Scientist: What surface does this minibinder cover on the molybdopterin synthase catalytic subunit from Pseudomonadota?

The target sequence is: MIRIQEQDFDIAAELQKLRGSQSSIGAIANFVGIMRDSNNGKDVSVMTLEHYPKMAEQILEGLEQQALQRWNLIDTVIIHRVGKLTPGDNIVLIAVASKHRHDAFAACEFLIDQLKTAGPFWKQERADGDTRWVEERDSDKLASKRWQRETEETSD

The starting binder is: SEEERKKYEYFKFIAKPFYRNGKSAGFSVEKVLDWAKDFARIKGLSEEDYQEIERLYEEIKAQ

Computed backbone of the complex, before any changes:
């Protein structure tokens, strides 16, 4: 399930919904992205996340389907916030339910890494009185590429 | 003008990842370009801004 929204989300309620329909679930892994008060040595006071709804929904659905195809998952949820955020605000919830912990952890980490580089959200920060757009980091590109190598190795 | 410079930077930093995200996800260049034009229209950009979106897409394709 994919949701893109301005409002905050209730982590406990979402995890309960993910679990509550399936008795075969043996593991849930999750990640919560939280806005920090600093970036690149500057104090960040506001972050604005822009998106194009038609494309963002299809991209996130595609990432969810890739995870479902690669691992033995029962269900997933991705909730991503947009609009104005301040330090301490939740940004994103990723949760994965599976029979066994290895699939849950691997798929959750895959979704985190892919979302950081392929995620269709553009970040504008207000820091020290200035406003600027934020570019993708090289470390995030390397983390995403790790999963591509893993796929190639298993295709033997 | 300063406003025009900000609009150009906005599209440069959005249009580039917009195209890459769409292509990565398997959408055709034509589809992603149509979406980029729709996004520009929603943001109230001019016909010159449409031409700039196309120019940036050609630049990105060359990478």
């Amino acid at each position: 399930m994919i949701r893109i929204q301005e409002q905050d989300f209730d982590i406990a309620a979402e995890l309960q919904k993910l679990r509550g329909s399936q008795s075969s679930i043996g593991a849930i892994a999750n990640f919560v992205g939280i806005m920090r008060d600093s970036n690149n040595g500057k104090d960040v006071s506001v972050m604005t996340l822009e998106h194009y709804p038609k494309m963002a929904e299809q991209i996130l659905e595609g990432l969810e389907q890739q995870a479902l195809q690669r691992w033995n998952l029962i269900d997933t949820v991705i909730i991503h916030r947009v609009g104005k955020l301040t330090p301490g605000d939740n940004i994103v919830l990723i949760a994965v339910a599976s029979k066994h912990r290895h699939d849950a952890f691997a798929a959750c980490e895959f979704l985190i890494d892919q979302l950081k580089t392929a995620g269709p959200f553009w970040k504008q920060e207000r820091a020290d009185g200035d406003t600027r757009w934020v570019e993708e980091r090289d470390s995030d590109k390397l983390a995403s590429k790790r999963w591509q190598r893993e796929t190639e190795e298993t295709s033997d | 003008s300063e406003e025009e410079r900000k609009k150009y930077e906005y599209f440069k930093f959005i249009a580039k990842p917009f195209y890459r995200n769409g292509k990565s996800a398997g959408f055709s260049v034509e589809k992603v370009l149509d979406w980029a034009k729709d996004f520009a229209r929603i943001k109230g950009l001019s016909e010159e801004d449409y031409q700039e979106i196309e120019r940036l897409y050609e630049e990105i394709k060359a990478q």

Colleague: Two binder helices and their connecting loop cover a largely hydrophobic patch, formed by the target's Tyr52, Met55, Ile59, Trp122 and Trp133 alongside polar Glu50, Lys54 and Gln58. All structures and binding effects here are computed predictions, not measurements.

Scientist: Would you expect Ile14→Gln and Trp35→Ala to loosen this binder's hold?

Colleague: Yes, the predicted hold loosens greatly. Binder Ile14 originally rests against the target's Trp122 and Trp133, and Trp35 against its Tyr52, Met55 and Gln58. Lost hydrophobic packing is a likely cause, though the variant cannot be placed reliably.

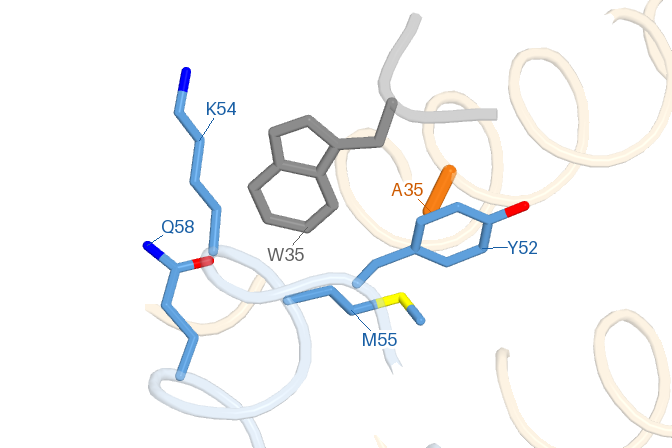
Trp35→Ala, with the old side chain gray, the new one orange, and target Tyr52, Lys54, Met55 and Gln58 blue. Throughout, dashed lines are the polar contacts of just the one model drawn; the description keeps to bonds found in a majority of the models.

Scientist: Do Ile14→Leu and Asp38→Tyr improve complementarity at the interface?

Colleague: No, predicted binding worsens sharply. Binder Asp38 hydrogen-bonds to target Tyr52 and forms a salt bridge with Lys54. Tyrosine lacks the charge for that bridge, which may matter, but the new contacts are uncertain.

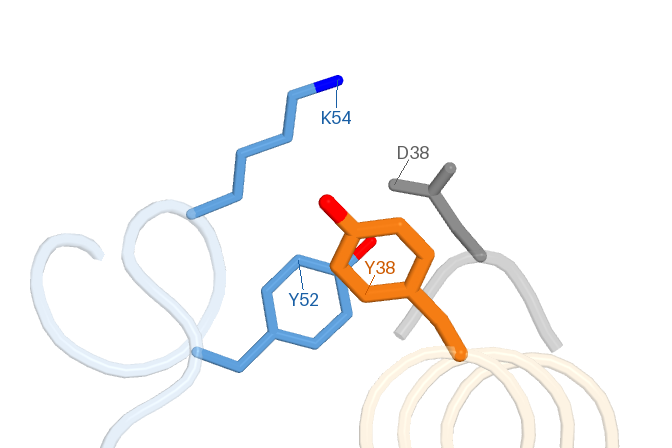
Asp38→Tyr beside target Tyr52 and Lys54.

Scientist: If we make Ile14→Tyr and Asp38→Trp, do we lose affinity?

Colleague: Yes, predicted affinity falls steeply, with no dependable binding arrangement. The acid is gone again, and the large rings may crowd the interface. Either mutation could be responsible.

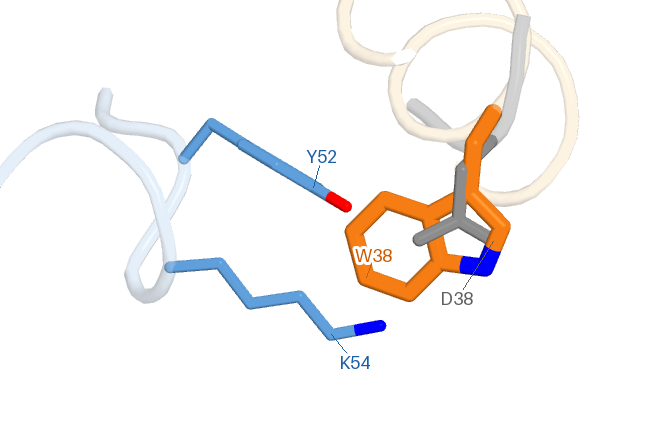
Asp38→Trp laid onto the earlier design's pose, near target Tyr52 and Lys54.

Scientist: I'm thinking about Phe13→Tyr and Lys43→Val. Worth it?

Colleague: Probably not; binding is predicted to fall. Binder Phe13 lies against target Trp133, and binder Lys43 pairs with target Glu50. Valine cannot make that salt bridge, a plausible cost, although the variant's placement is unclear.

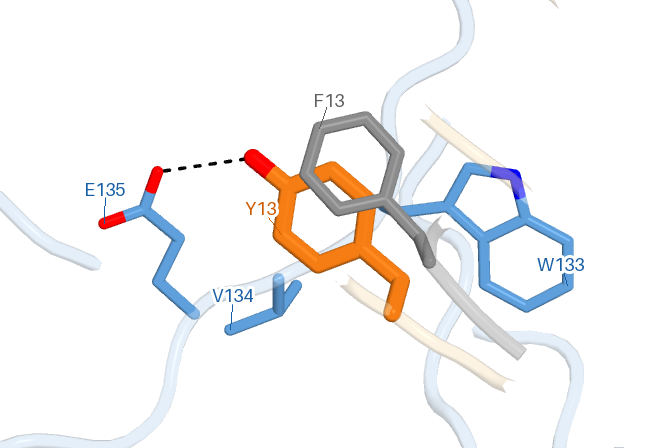
Phe13→Tyr near target Trp133, Val134 and Glu135.

Scientist: Still from the starting binder, do Tyr10→His and Phe13→His strengthen or weaken the complex?

Colleague: They strengthen it greatly in the prediction. Both histidines keep the old rings' contact with target Trp133, while His10 also touches and hydrogen-bonds to target Glu50. Small polar rings may suit a spot where an acid adjoins an aromatic residue. This becomes the best design so far.

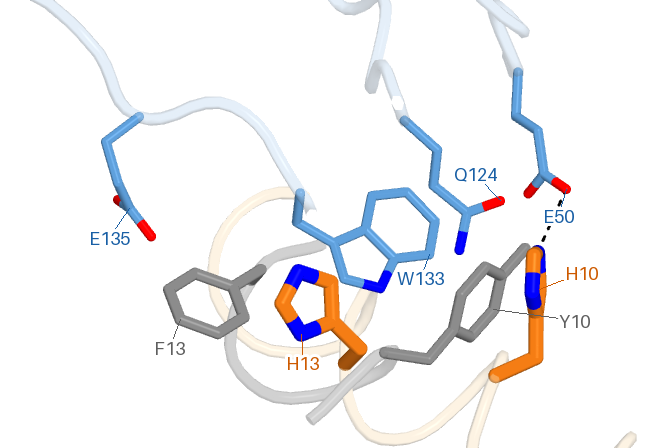
Tyr10→His and Phe13→His near target Glu50 and Trp133.

Scientist: Would you expect Pro17→Leu and Trp35→Gln to loosen that design's hold?

Colleague: Yes, the modelled hold is far looser. Binder Pro17 sits against target Trp122, and glutamine probably cannot replace Trp35's broad cover of target Tyr52 and Met55. Without a trustworthy pose, that remains an inference.

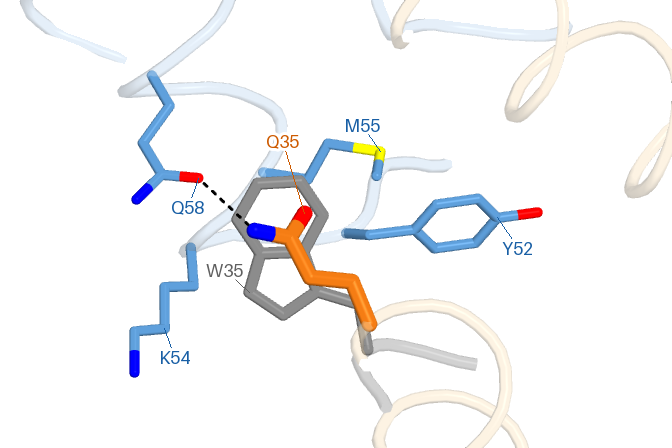
Trp35→Gln beside target Tyr52, Lys54, Met55 and Gln58.

Scientist: Do Pro17→Asn and Phe39→Tyr improve complementarity?

Colleague: Yes, predicted binding improves. Like their predecessors, both touch target Trp122, and Tyr39 also meets target Tyr52. The changes lie elsewhere: binder Arg20 gains hydrogen bonds to the target backbone at Thr117 and Gly119, and binder Asn21 reaches target Met55. Meanwhile, binder His10 leaves target Glu50, and Ile14 leaves target Trp122. Removing proline may let the first helix settle differently, but neither mutation is tested alone. Both carry forward into the best design so far.

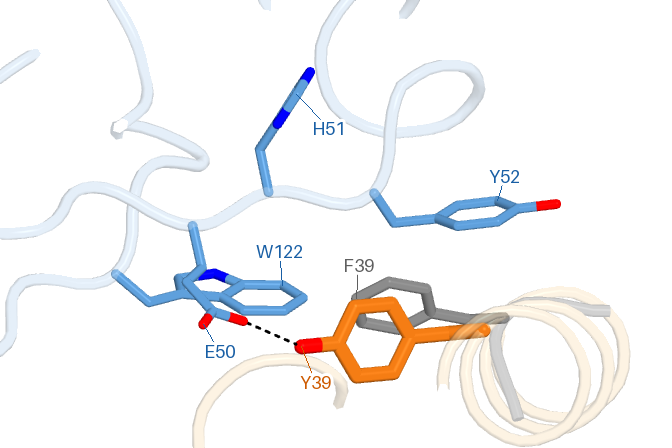
Phe39→Tyr near target Tyr52 and Trp122.

Scientist: If we make Trp35→Asp and Tyr39→Phe, do we lose affinity?

Colleague: Yes, computed affinity drops sharply, and no reliable pose emerges. Phenylalanine at 39 fits against target Tyr52 and Trp122 in earlier designs, so I suspect the small acid replacing tryptophan over target Met55.

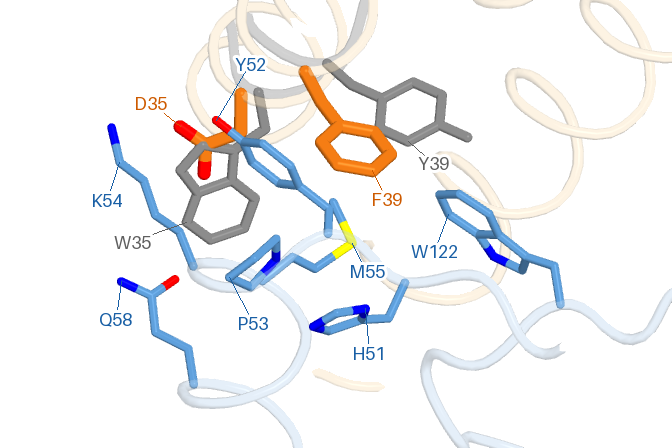
Tyr39→Phe and Trp35→Asp around target Tyr52, Met55, Gln58 and Trp122.

Scientist: What about Arg20→His with Tyr39→Leu? Is that step worth it?

Colleague: Probably not; a large fall in binding is predicted. Leu39 retains contact with target Tyr52 and Trp122, but His20 loses arginine's bonds to the target backbone and finds no stable partner. Histidine may simply be too short.

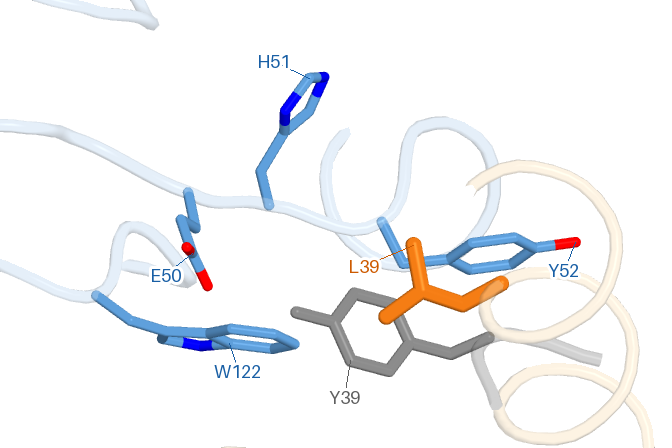
Tyr39→Leu near target Tyr52 and Trp122.

Scientist: Do His13→Tyr and Asn21→Tyr strengthen or weaken the complex?

Colleague: They are predicted to weaken it. Tyr13 keeps target Trp133 and adds contacts, including backbone hydrogen bonds at target Lys123 and Val134. Tyr21 keeps asparagine's bond to target Gly119 but loses its bond to Trp122 and its contact with Ile59. Binder Arg20 also releases Gly119. Those losses may outweigh the gains, though the contacts alone don't settle it.

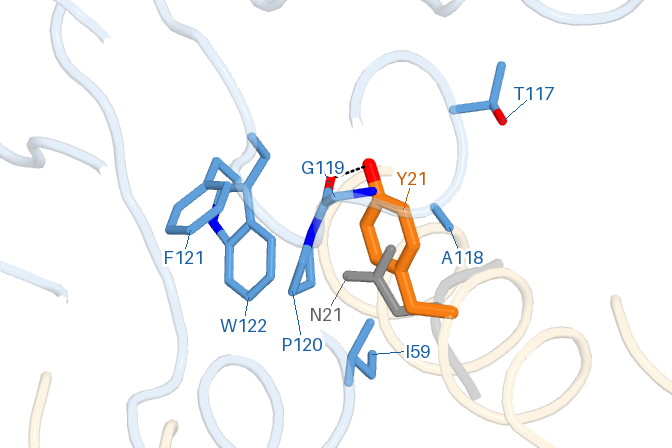
Asn21→Tyr near target Ile59, Gly119, Pro120 and Trp122.

Scientist: Would you expect His13→Ser and Lys31→Asn to loosen the hold?

Colleague: Yes, a much looser hold is expected. Binder His13 leans on target Trp133 and binder Lys31 hydrogen-bonds to target Gln58; neither shorter replacement keeps a lasting contact. Binder Arg20 and Asn21 lose hydrogen bonds too, and new contacts from His10 and Ile14 apparently cannot compensate.

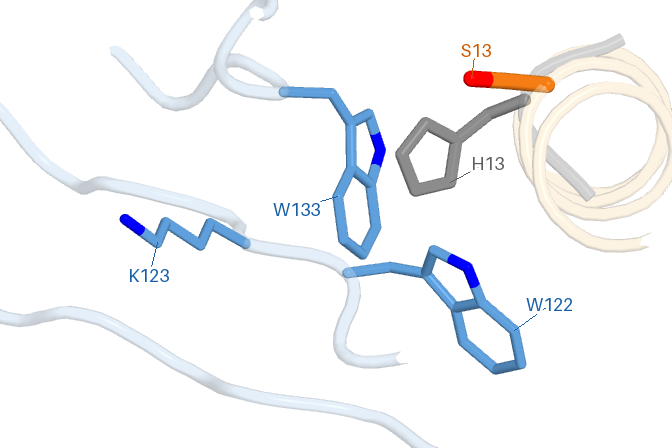
His13→Ser near target Trp122, Lys123 and Trp133.

Scientist: Do His10→Tyr and His13→Phe improve complementarity?

Colleague: No, predicted binding is about unchanged. Tyr10 rests on target Trp133, which His10 now only grazes, and Phe13 touches target Trp122 as well as Trp133. This reverses the earlier histidine step, so its advantage seems to depend on the surrounding design, perhaps on the since-lost bond to target Glu50. The histidines stay.

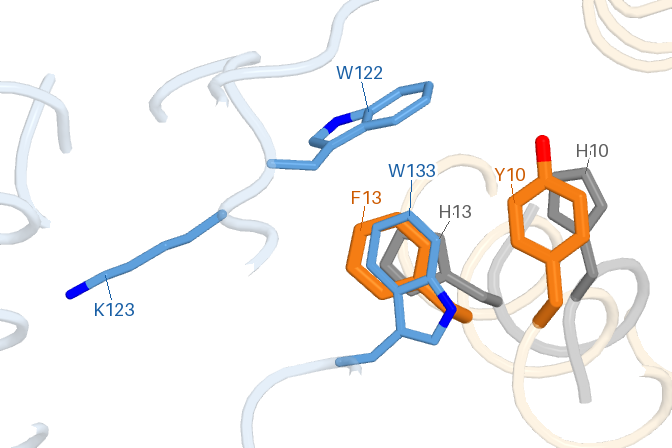
His13→Phe and His10→Tyr near target Trp122, Lys123 and Trp133.

Scientist: If we make Lys16→Thr and Phe18→Leu, do we lose affinity?

Colleague: Yes, predicted affinity falls a long way. Thr16 loses only a glancing contact with target Glu135, and Leu18 still meets target Tyr52, Met55 and Trp122. However, binder Arg20 loses its backbone bonds and Asn21 leaves target Ile59, while binder Ile14 gains packing. The smaller leucine may shift the helix.

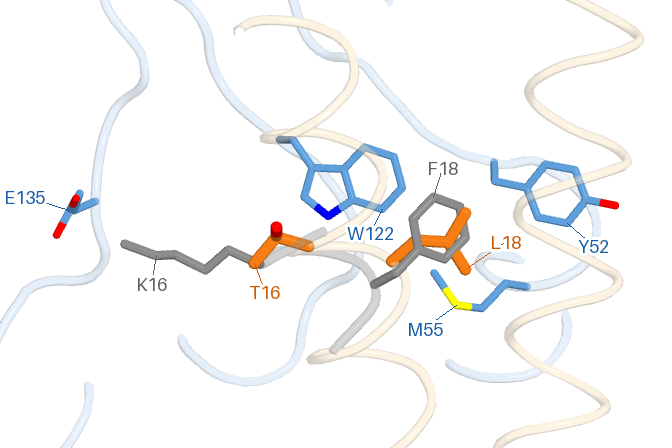
Phe18→Leu and Lys16→Thr with target Tyr52, Met55, Trp122 and Glu135.

Scientist: I'm considering Asn17→Arg and Asn21→Ile. Worth it?

Colleague: Probably not; binding is predicted to fall heavily. Arg17 stays against target Trp122 and adds backbone bonds at Gly119 and Phe121. But Ile21 touches only target Ile59, and its side chain cannot replace asparagine's hydrogen bonds, which may be the main cost. Binder Arg20 and Lys31 also lose bonds, although Asp38 regains its salt bridge.

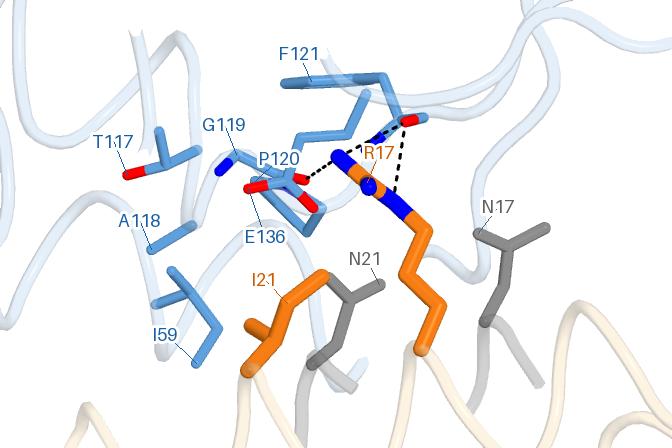
Asn21→Ile and Asn17→Arg near target Ile59, Gly119 and Phe121.

Scientist: Does Phe18→Leu with Lys43→Ser strengthen or weaken the complex?

Colleague: It greatly weakens the modelled complex. Ser43 gives up the salt bridge to target Glu50. Leu18 again keeps its partners, yet binder Arg20 and Asn21 both lose their bonds to target Gly119. Similar disturbances in both leucine-18 variants suggest that phenylalanine helps position the helix, though each carries another mutation.

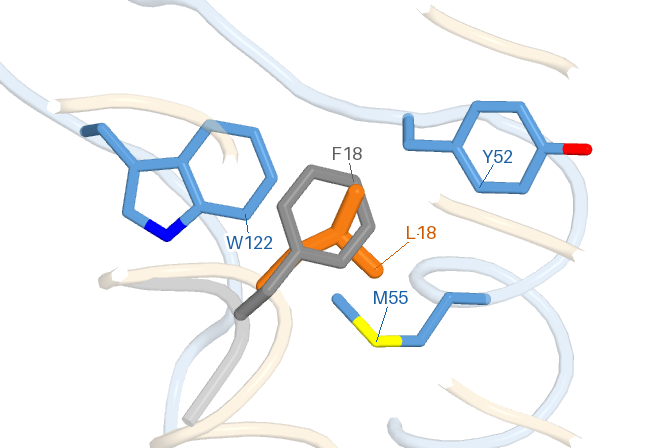
Phe18→Leu among target Tyr52, Met55 and Trp122.

Scientist: Would you expect Arg20→Lys and Asn21→Asp to loosen the hold?

Colleague: Yes, it is predicted to loosen. Lys20 still bonds to target Thr117 and Asp21 to target Trp122, but both lose target Gly119, and Asp21 leaves Ile59. Lysine lacks arginine's forked group of hydrogen-bond donors, and aspartate lacks asparagine's amide donor, which could explain the loss.

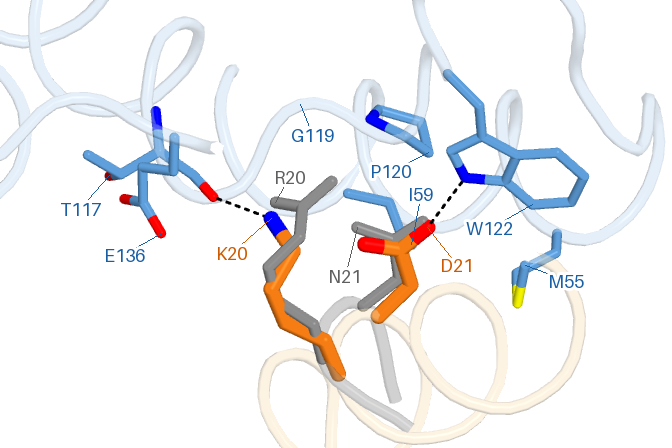
Asn21→Asp and Arg20→Lys near target Thr117, Gly119 and Trp122.

Scientist: Which design is best overall?

Colleague: The one carrying Tyr10→His, Phe13→His, Pro17→Asn and Phe39→Tyr. It is predicted to bind far better than the start, with a confidently modelled interface.

Its sequence is: SEEERKKYEHFKHIAKNFYRNGKSAGFSVEKVLDWAKDYARIKGLSEEDYQEIERLYEEIKAQ

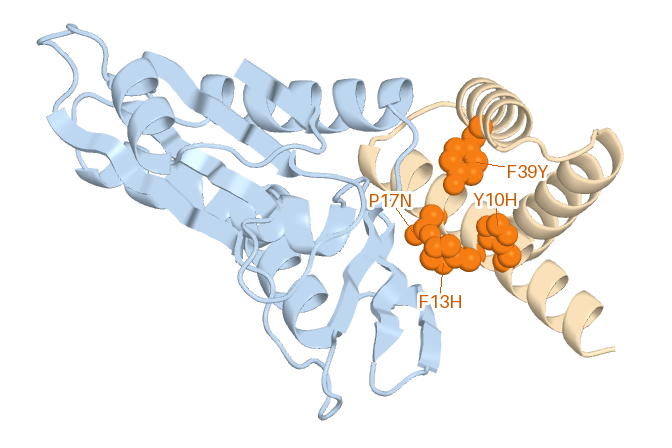
The final complex, with the target pale blue, the binder pale orange and side chains that differ from the start as orange spheres.

Scientist: So what does this target want from a binder?

Colleague: The predictions favor large aromatic side chains at binder positions 18, 35 and 39, covering target Tyr52, Met55 and Trp122, plus a ring at 13 against target Trp133. Binder Asn17 lies against target Trp122, while Ala25 and Phe27 cover target Ile59.

They also favor well-placed hydrogen-bond donors: binder Arg20 for the target backbone at Thr117 and Gly119, and Asn21 bridging target Gly119 and Trp122. Around these, binder Lys31, Asp38 and Lys43 pair with target Gln58, Tyr52 and Glu50, respectively.

They argue against shrinking the aromatic core, removing those charged residues, or replacing Arg20 and Asn21 even with close relatives. Because every step pairs mutations, each position's individual contribution remains an inference.